Client: A tryptophan on one of the target's strands is the most distinctive residue of this site. The target is a phage ABA sandwich domain-containing protein from Rhizobium mongolense, possibly just one domain of it.

Its sequence is: MTLEEIIQRLESATGPDRTLDVEIALAVGYQRRAANSADTEQRVVWIRPDGSLPQKIPFFTAAVDDALALVMRIAPDKSGGFSWESGVGSAKLGESQYVQSVTPAIALCIAALKHKAYTGT

The starting minibinder is: MESGNFEITARVDPEKKLVILEVYSKKHGYIEFEFNFMGNITLEEAKEFVDFRFREKRKRTGISEEELKEALKEAMEKLKEAFEEFEELLR

Co-folded model of the target and the binder:
């Protein structure tokens, strides 16, 4: 899935989406490998962009902490914030436009990925 | 401290490195807004974000310009205190 397709799906999202979490992870440099050992409970091994091995990919669209970590990795030098009110999350990074979504986690994901698309990183 | 329809508080979350501004509605009896700011944001940037969300809410609920100005003034005072606390935690 292209970065623009991921953003469009996030903009249409009505809630957390684990399939989008997988696509976000792949787009930002996570790698997926088949498990090498038949005695493990894991069927898939994930590798972070820095080479470390997480137990699972982050819950970017569900958990604000995971979405914020995504922002910090993609745009570590940008200031910003996010807000929550009933049925609306908002986010802003640097001088970019405000992003609104159904939750702040999804708004942060959109803001981070739009920043990535704009900068070509 | 005593704004009309709102109680506004700010705090630092040192684990997440956030400054959190909560706007409680006395009229509705719940938190109307929760704002979370990264510690490197300026007060002016934070003010712009708070102002944006209040003005969007005004379009939907009709909050008066006077209520908005009072809330923004109180929010800025609370944020200034919280950011000073955040800077002390970074030392």
């Amino acid at each position: 899935m292209t970065l623009e397709e991921i953003i469009q799906r996030l903009e249409s999202a009505t809630g957390p989406d684990r399939t989008l979490d997988v696509e976000i992870a792949l787009a930002v440099g996570y790698q997926r490998r088949a498990a090498n050992s038949a005695d493990t409970e894991q069927r898939v091994v994930w590798i972070r962009p820095d080479g470390s091995l997480p137990q699972k990919i982050p819950f970017f669209t569900a958990a604000v902490d995971d979405a914020l970590a995504l922002v910090m990795r993609i745009a570590p030098d940008k200031s910003g914030g996010f807000s929550w009110e009933s049925g609306v999350g908002s986010a802003k990074l640097g001088e970019s436009q405000y992003v609104q979504s159904v939750t702040p986690a999804i708004a942060l994901c959109i803001a981070a990925l739009k920043h990535k698309a704009y900068t070509g990183t | 401290m005593e704004s009309g329809n709102f109680e506004i508080t700010a705090r630092v979350d040192p684990e997440k490195k956030l400054v959190i501004l909560e706007v409680y509605s006395k009229k509705h009896g719940y938190i109307e807004f929760e704002f979370n700011f990264m510690g490197n944001i300026t007060l002016e940037e934070a003010k712009e974000f708070v102002d944006f969300r209040f003005r969007e809410k005004r379009k939907r609920t009709g909050i008066s310009e006077e209520e908005l100005k009072e809330a923004l003034k109180e929010a800025m005072e609370k944020l200034k205190e919280a950011f000073e606390e955040f800077e002390e935690l970074l030392r």

How do they fit together?

Consultant: The binder's third strand pairs with the target's backbone at Gly80, Phe82 and that tryptophan, Trp84, while its first helix lies across the target's sheet. All structures here are computed, and each edit's effect is inferred from those predictions rather than measured.

Client: The binder's Asn40 sits in a loop against the target's Ser79. What does glycine in place of Asn40 do?

Consultant: Predicted affinity falls sharply, and the variant has no reliable placement on the target. Glycine removes the side chain and frees the backbone, which may loosen the loop just past the pairing strand.

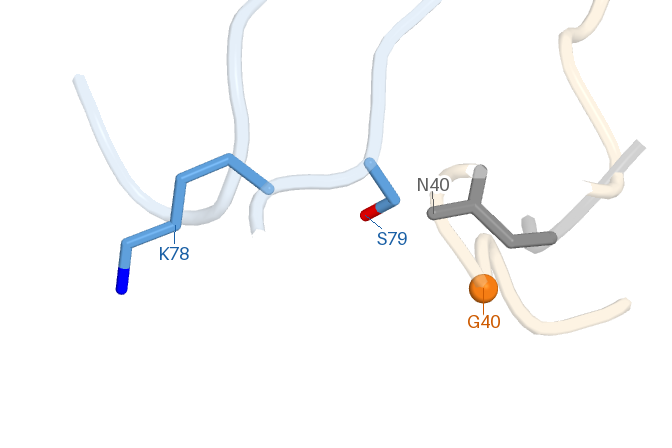
Glycine in place of the binder's Asn40, with the old residue gray, the new one orange and the target's Lys78 and Ser79 blue. Each close-up shows one of several predicted models, with close polar atoms joined by dashes; a bond that most other predictions lack is treated as absent in the text.

Client: What about isoleucine in place of Leu18, on the binder's second strand, which touches the target's Leu68?

Consultant: It scores far below the starting design, with no trustworthy pose to inspect. Both residues are hydrophobic and equal in size, so shape is the likely issue: isoleucine branches nearer the backbone.

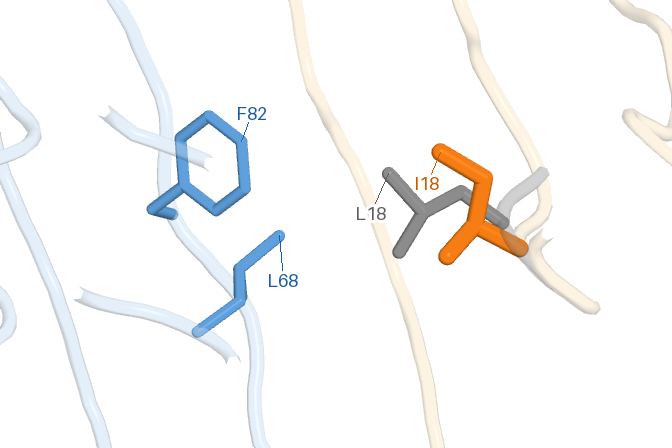
Isoleucine in place of the binder's Leu18, with the target's Leu68 and Phe82.

Client: The binder's Met38, on the pairing strand, rests on the target's Val71 and Gly80 and bonds to the Gly80 backbone. How does threonine in place of Met38 fare?

Consultant: It comes out behind in the prediction, and its position on the target is uncertain. A short, polar side chain probably cannot reach the hydrophobic surface that methionine covers.

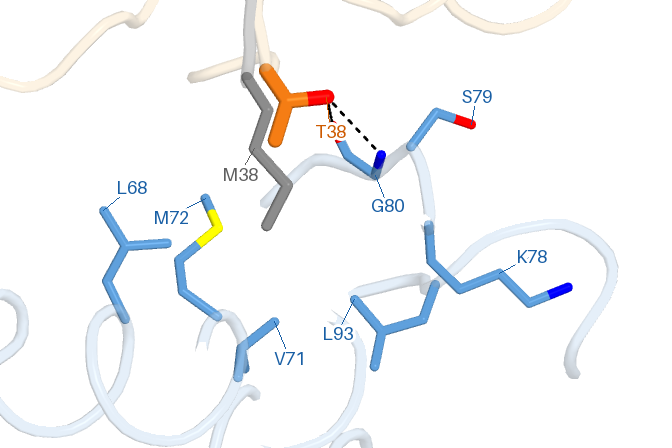
Threonine in place of the binder's Met38, with the target's Leu68, Val71, Met72, Gly80 and Leu93.

Client: On the same strand, Phe35 lies against the target's Ser83. What happens with methionine in place of Phe35?

Consultant: Predicted affinity decreases. Methionine still touches Ser83, and the binder's Arg53 and Arg60 gain polar contacts with the target's Ser83 and Glu85, respectively. However, the binder's Phe33 comes off Glu85, and its Phe49 off the target's Ser83 and Ser90. The ring at position 35 may help hold these other rings in place.

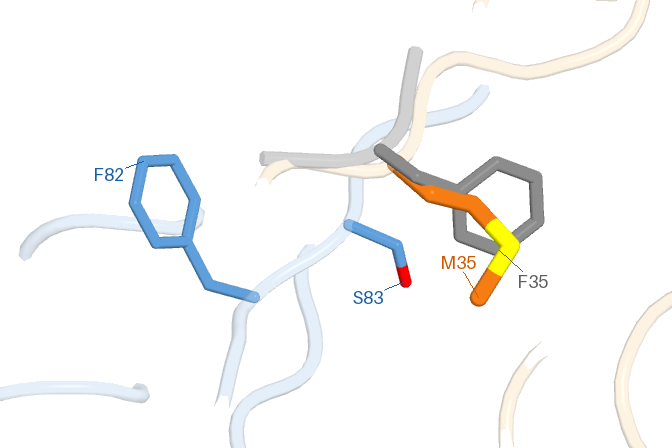
Methionine in place of the binder's Phe35, with the target's Phe82 and Ser83.

Client: And serine in place of Ile41, a binder loop residue that leans on the target's Ser79 and Gly80?

Consultant: Predicted affinity rises greatly, making this the best design so far. Serine trades that packing for a hydrogen bond to the Gly80 backbone. An exposed stretch of backbone plausibly suits a small polar partner better than a greasy one. The gain comes even though the binder's Glu45 now sits near a like charge, the target's Glu95. Ser41 is carried forward.

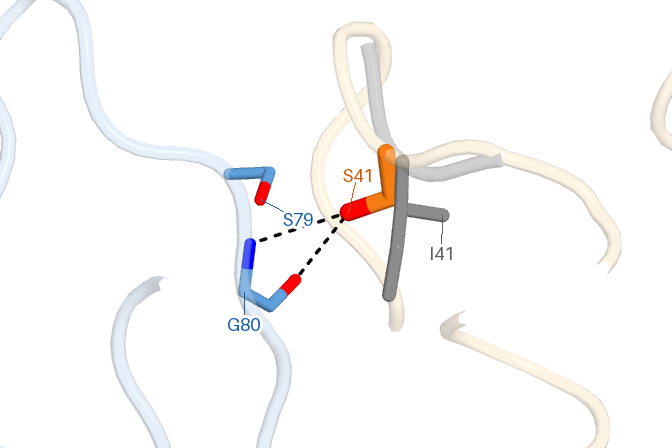
Serine in place of the binder's Ile41, with the target's Ser79 and Gly80.

Client: In another binder loop, Lys16 forms a salt bridge with the target's Asp65. What of glutamate in place of Lys16?

Consultant: That variant scores far below the best design so far, and no dependable complex emerges. Reversing the charge probably turns attraction to Asp65 into repulsion.

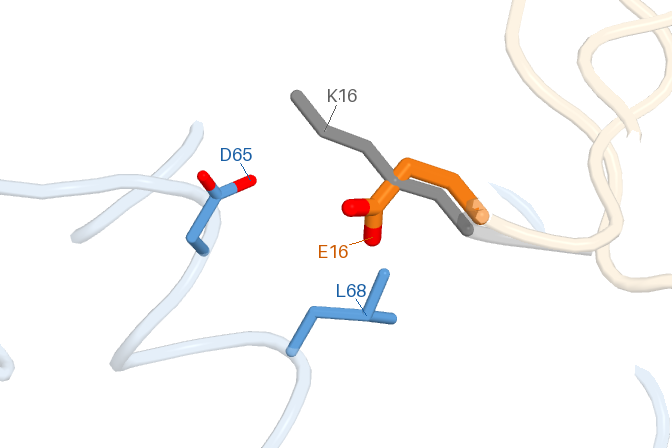
Glutamate in place of the binder's Lys16, with the target's Asp65 and Leu68.

Client: Phe52, on the binder's first helix, contacts the target's Tyr98. How does tyrosine in place of Phe52 compare?

Consultant: It comes out ahead in the prediction. The ring still meets Tyr98, and the variant gains a hydrogen bond from this residue to the target's Gln100. Adding a polar contact without giving up the packing is the likely benefit. The best design so far now carries Ser41 and Tyr52.

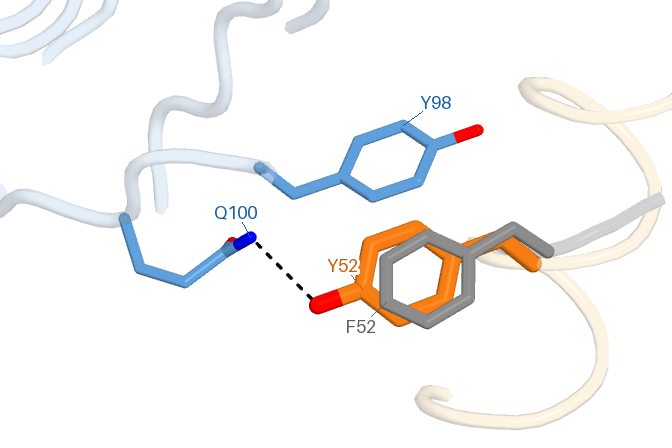
Tyrosine in place of the binder's Phe52, with the target's Tyr98 and Gln100.

Client: Phe33, on the binder's pairing strand, lies against the target's Glu85. What does arginine in place of Phe33 do?

Consultant: Predicted affinity falls. Arginine makes a salt bridge with Glu85, along with packing and backbone hydrogen bonds involving the target's Trp84 and Glu85. But the binder's Arg53 and Lys57 lose their own bridges to Glu85, so the new charge seems to compete for a partner already taken.

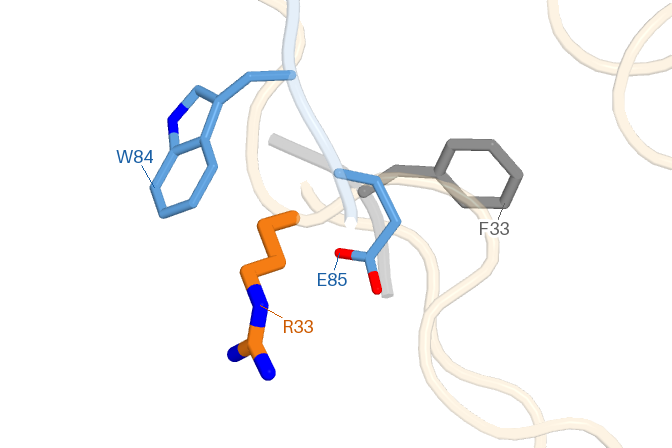
Arginine in place of the binder's Phe33, with the target's Trp84 and Glu85.

Client: Back at the binder residue that touches the target's Leu68, what about arginine in place of Leu18?

Consultant: It scores below the best design so far. Arginine leaves Leu68 for a salt bridge with the target's Asp65, and the binder's Met38 loses contact with the target's Met72. Together with the isoleucine result, this suggests that leucine's particular hydrophobic shape is worth more here than an added charge pair.

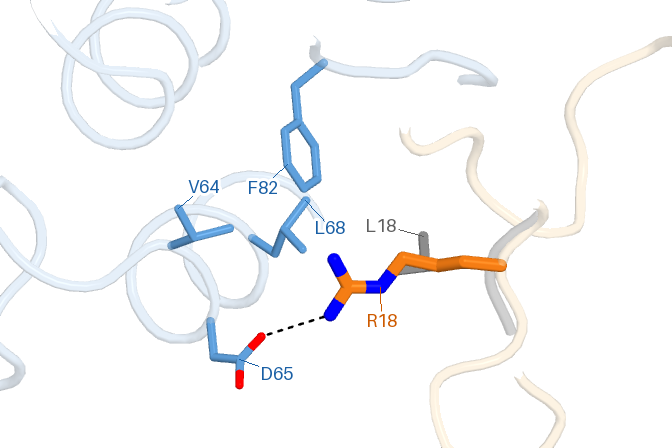
Arginine in place of the binder's Leu18, with the target's Val64, Asp65, Leu68 and Phe82.

Client: The binder's Asn36 pairs backbone to backbone with the target's Phe82 and also nestles against it. What follows from glutamate in place of Asn36?

Consultant: A large decrease in predicted affinity. Both interactions with Phe82 survive, and the binder's Phe49 loses touch with the target's Lys92, which hardly explains so big a drop. A negative charge beside the Phe82 ring may be costly to shield from water.

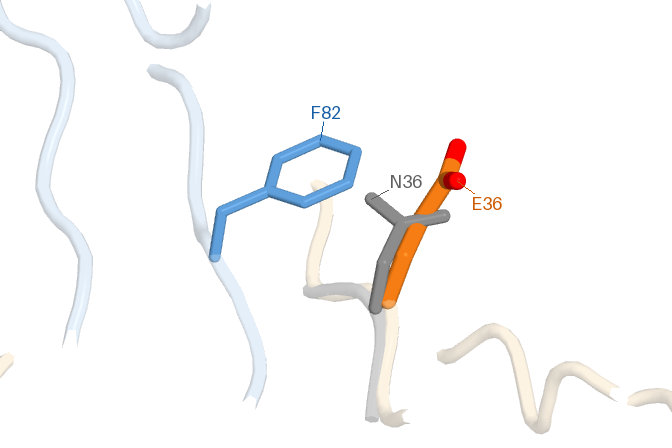
Glutamate in place of the binder's Asn36, with the target's Phe82.

Client: How about tyrosine in place of Phe35, the binder ring over the target's Ser83?

Consultant: It comes out far behind in the prediction, without a convincing bound arrangement. There may be no room or bonding partner for the hydroxyl. Since methionine also scores lower, the position seems to favor a plain, nonpolar ring.

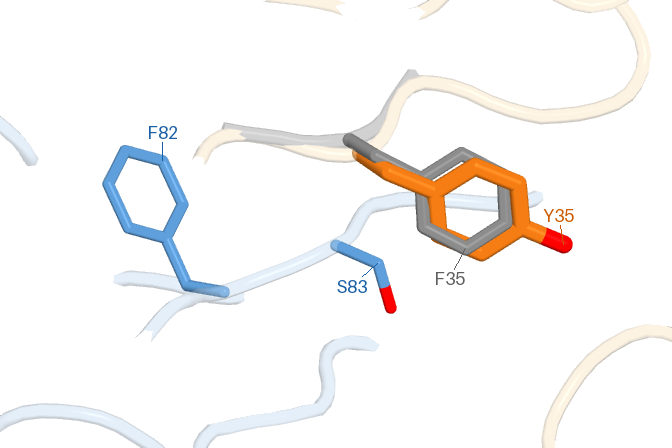
Tyrosine in place of the binder's Phe35, with the target's Phe82 and Ser83.

Client: Arg53, on the binder's first helix, has a salt bridge to the target's Glu85 and hydrogen bonds to its Ser90 and Gln100. What does tyrosine in place of Arg53 give?

Consultant: Predicted affinity falls steeply. Tyrosine bonds to Ser90 and lies against the target's Ser90 and Tyr98, but the links to Glu85 and Gln100 are gone. The binder's Tyr52 also loses its bond to Gln100, and its Phe49 comes off Ser90. Arginine's charge and reach probably support a polar network that a ring cannot.

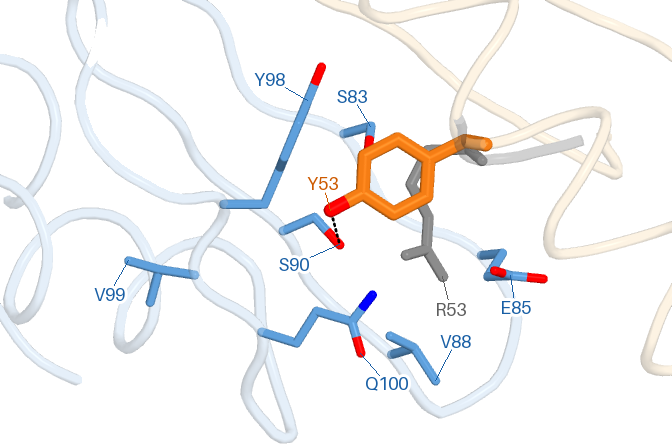
Tyrosine in place of the binder's Arg53, with the target's Glu85, Ser90, Tyr98 and Gln100.

Client: Phe37, on the binder's pairing strand, only grazes the target's Gly80 and Gly81. What happens with methionine in place of Phe37?

Consultant: The variant scores far below the best design so far. Methionine settles against Gly81, the binder's Arg53 gains a hydrogen bond to the target's Ser83, and the binder's Phe49 leaves the target's Ala91. These shifts don't account for the result. Perhaps the ring braces the binder's own fold.

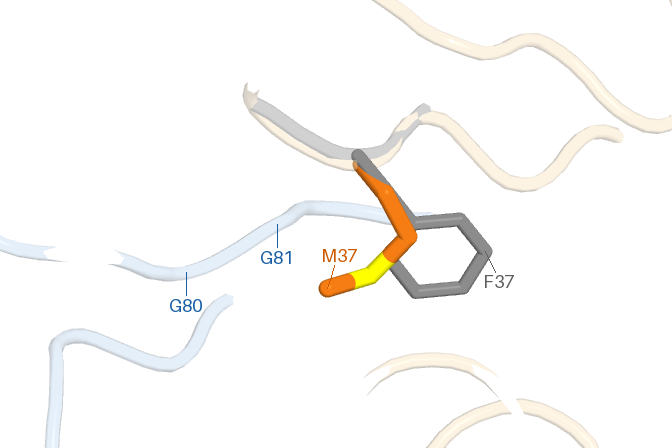
Methionine in place of the binder's Phe37, with the target's Gly80 and Gly81.

Client: The binder's Met38 now touches the target's Met72 and Gly80, still with its backbone bond. What about phenylalanine in place of Met38?

Consultant: Predicted affinity increases. The backbone bond to Gly80 holds, and the ring fits among the target's Leu68, Val71, Met72 and Leu93, with further contact along Ser79 to Gly81. The binder's Leu18 shifts from Leu68 to the target's Phe82, and the binder's Phe49 gains a backbone hydrogen bond to the target's Tyr98. Fuller coverage of this hydrophobic pocket is the likely reason, consistent with the lower score for small, polar threonine. Phe38 joins Ser41 and Tyr52 in the best design so far.

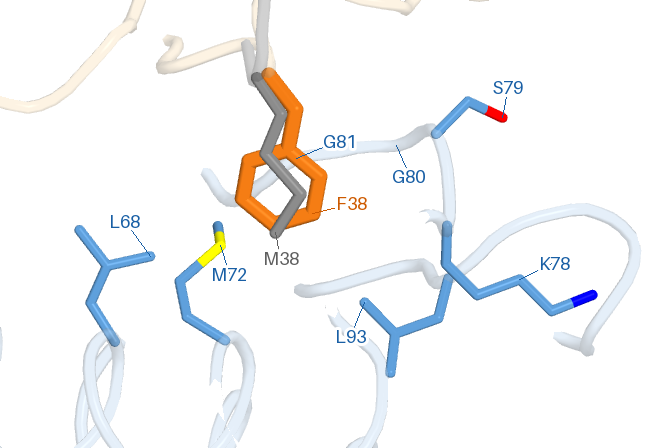
Phenylalanine in place of the binder's Met38, with the target's Leu68, Met72, Gly80 and Leu93.

Client: With Phe38 in the binder, how does arginine in place of Phe33, the ring against the target's Glu85, fare?

Consultant: It comes out behind in this prediction too. Arginine makes the same contacts with the target's Trp84 and Glu85, and the binder's Glu32 picks up the target's Ser83 and Trp84. Yet the binder's Arg53 loses both Glu85 and the target's Gln100. Disturbing Arg53 is common to both variants and is a plausible cause.

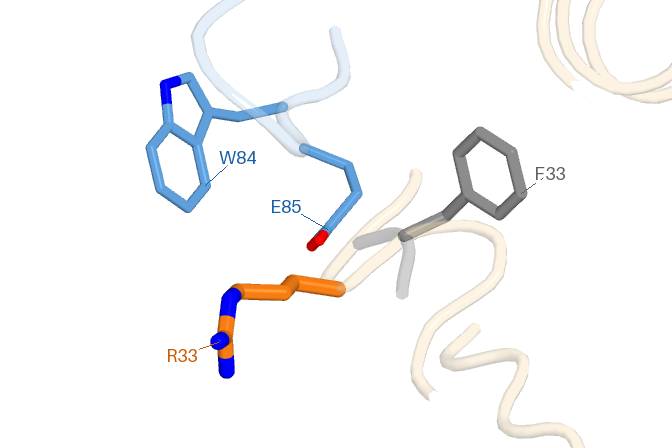
Arginine in place of the binder's Phe33, with the target's Trp84 and Glu85.

Client: And lysine in place of Glu2, a binder loop residue with no lasting contact with the target?

Consultant: Predicted affinity is essentially unchanged, so Glu2 stays. Lysine makes no consistent contact either, which is probably why reversing this charge matters so little.

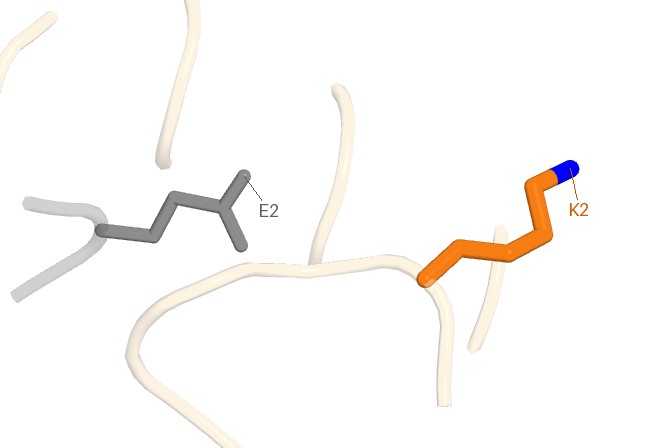
Lysine in place of the binder's Glu2, with the old binder laid onto the new pose and no target residue near enough to draw.

Client: Which design is best overall?

Consultant: The one with phenylalanine in place of Met38, serine in place of Ile41 and tyrosine in place of Phe52. It scores far above the start, and its interface is predicted with confidence.

Its sequence is: MESGNFEITARVDPEKKLVILEVYSKKHGYIEFEFNFFGNSTLEEAKEFVDYRFREKRKRTGISEEELKEALKEAMEKLKEAFEEFEELLR

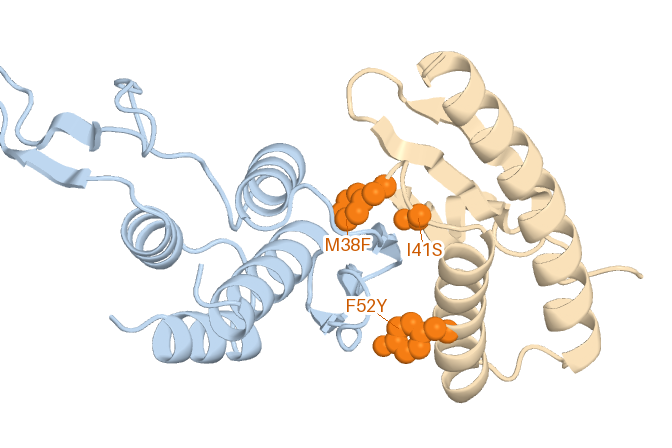
The whole final complex, with the target pale blue, the binder pale orange and the side chains that differ from the start as orange spheres.

Client: So what does this target want from a binder?

Consultant: The predictions favor a strand whose positions 34, 36 and 38 pair with the backbone of the target's Trp84, Phe82 and Gly80. Along that binder strand, they favor a large hydrophobic ring at 38 for the pocket, phenylalanine at 33, 35 and 37, and neutral asparagine at 36. In the following loop, they prefer asparagine at 40 and a small hydrogen bond partner at 41.

On the binder's helix, Phe49 covers the target's sheet and Glu45 bonds to the target's Ser79, though neither is tested by an edit. Tyrosine is favored at 52, against the target's Tyr98, although its bond to the target's Gln100 is absent from the final model. Positive side chains at binder positions 16 and 53 meet the target's Asp65 and Glu85, and leucine suits 18.

The predictions argue against acidic residues at binder positions 16 and 36, glycine at 40, a short polar residue at 38, and even mild-looking swaps at 18, 35 and 37. They also disfavor new salt bridges that come at the expense of existing contacts, as with arginine at 18 or 33.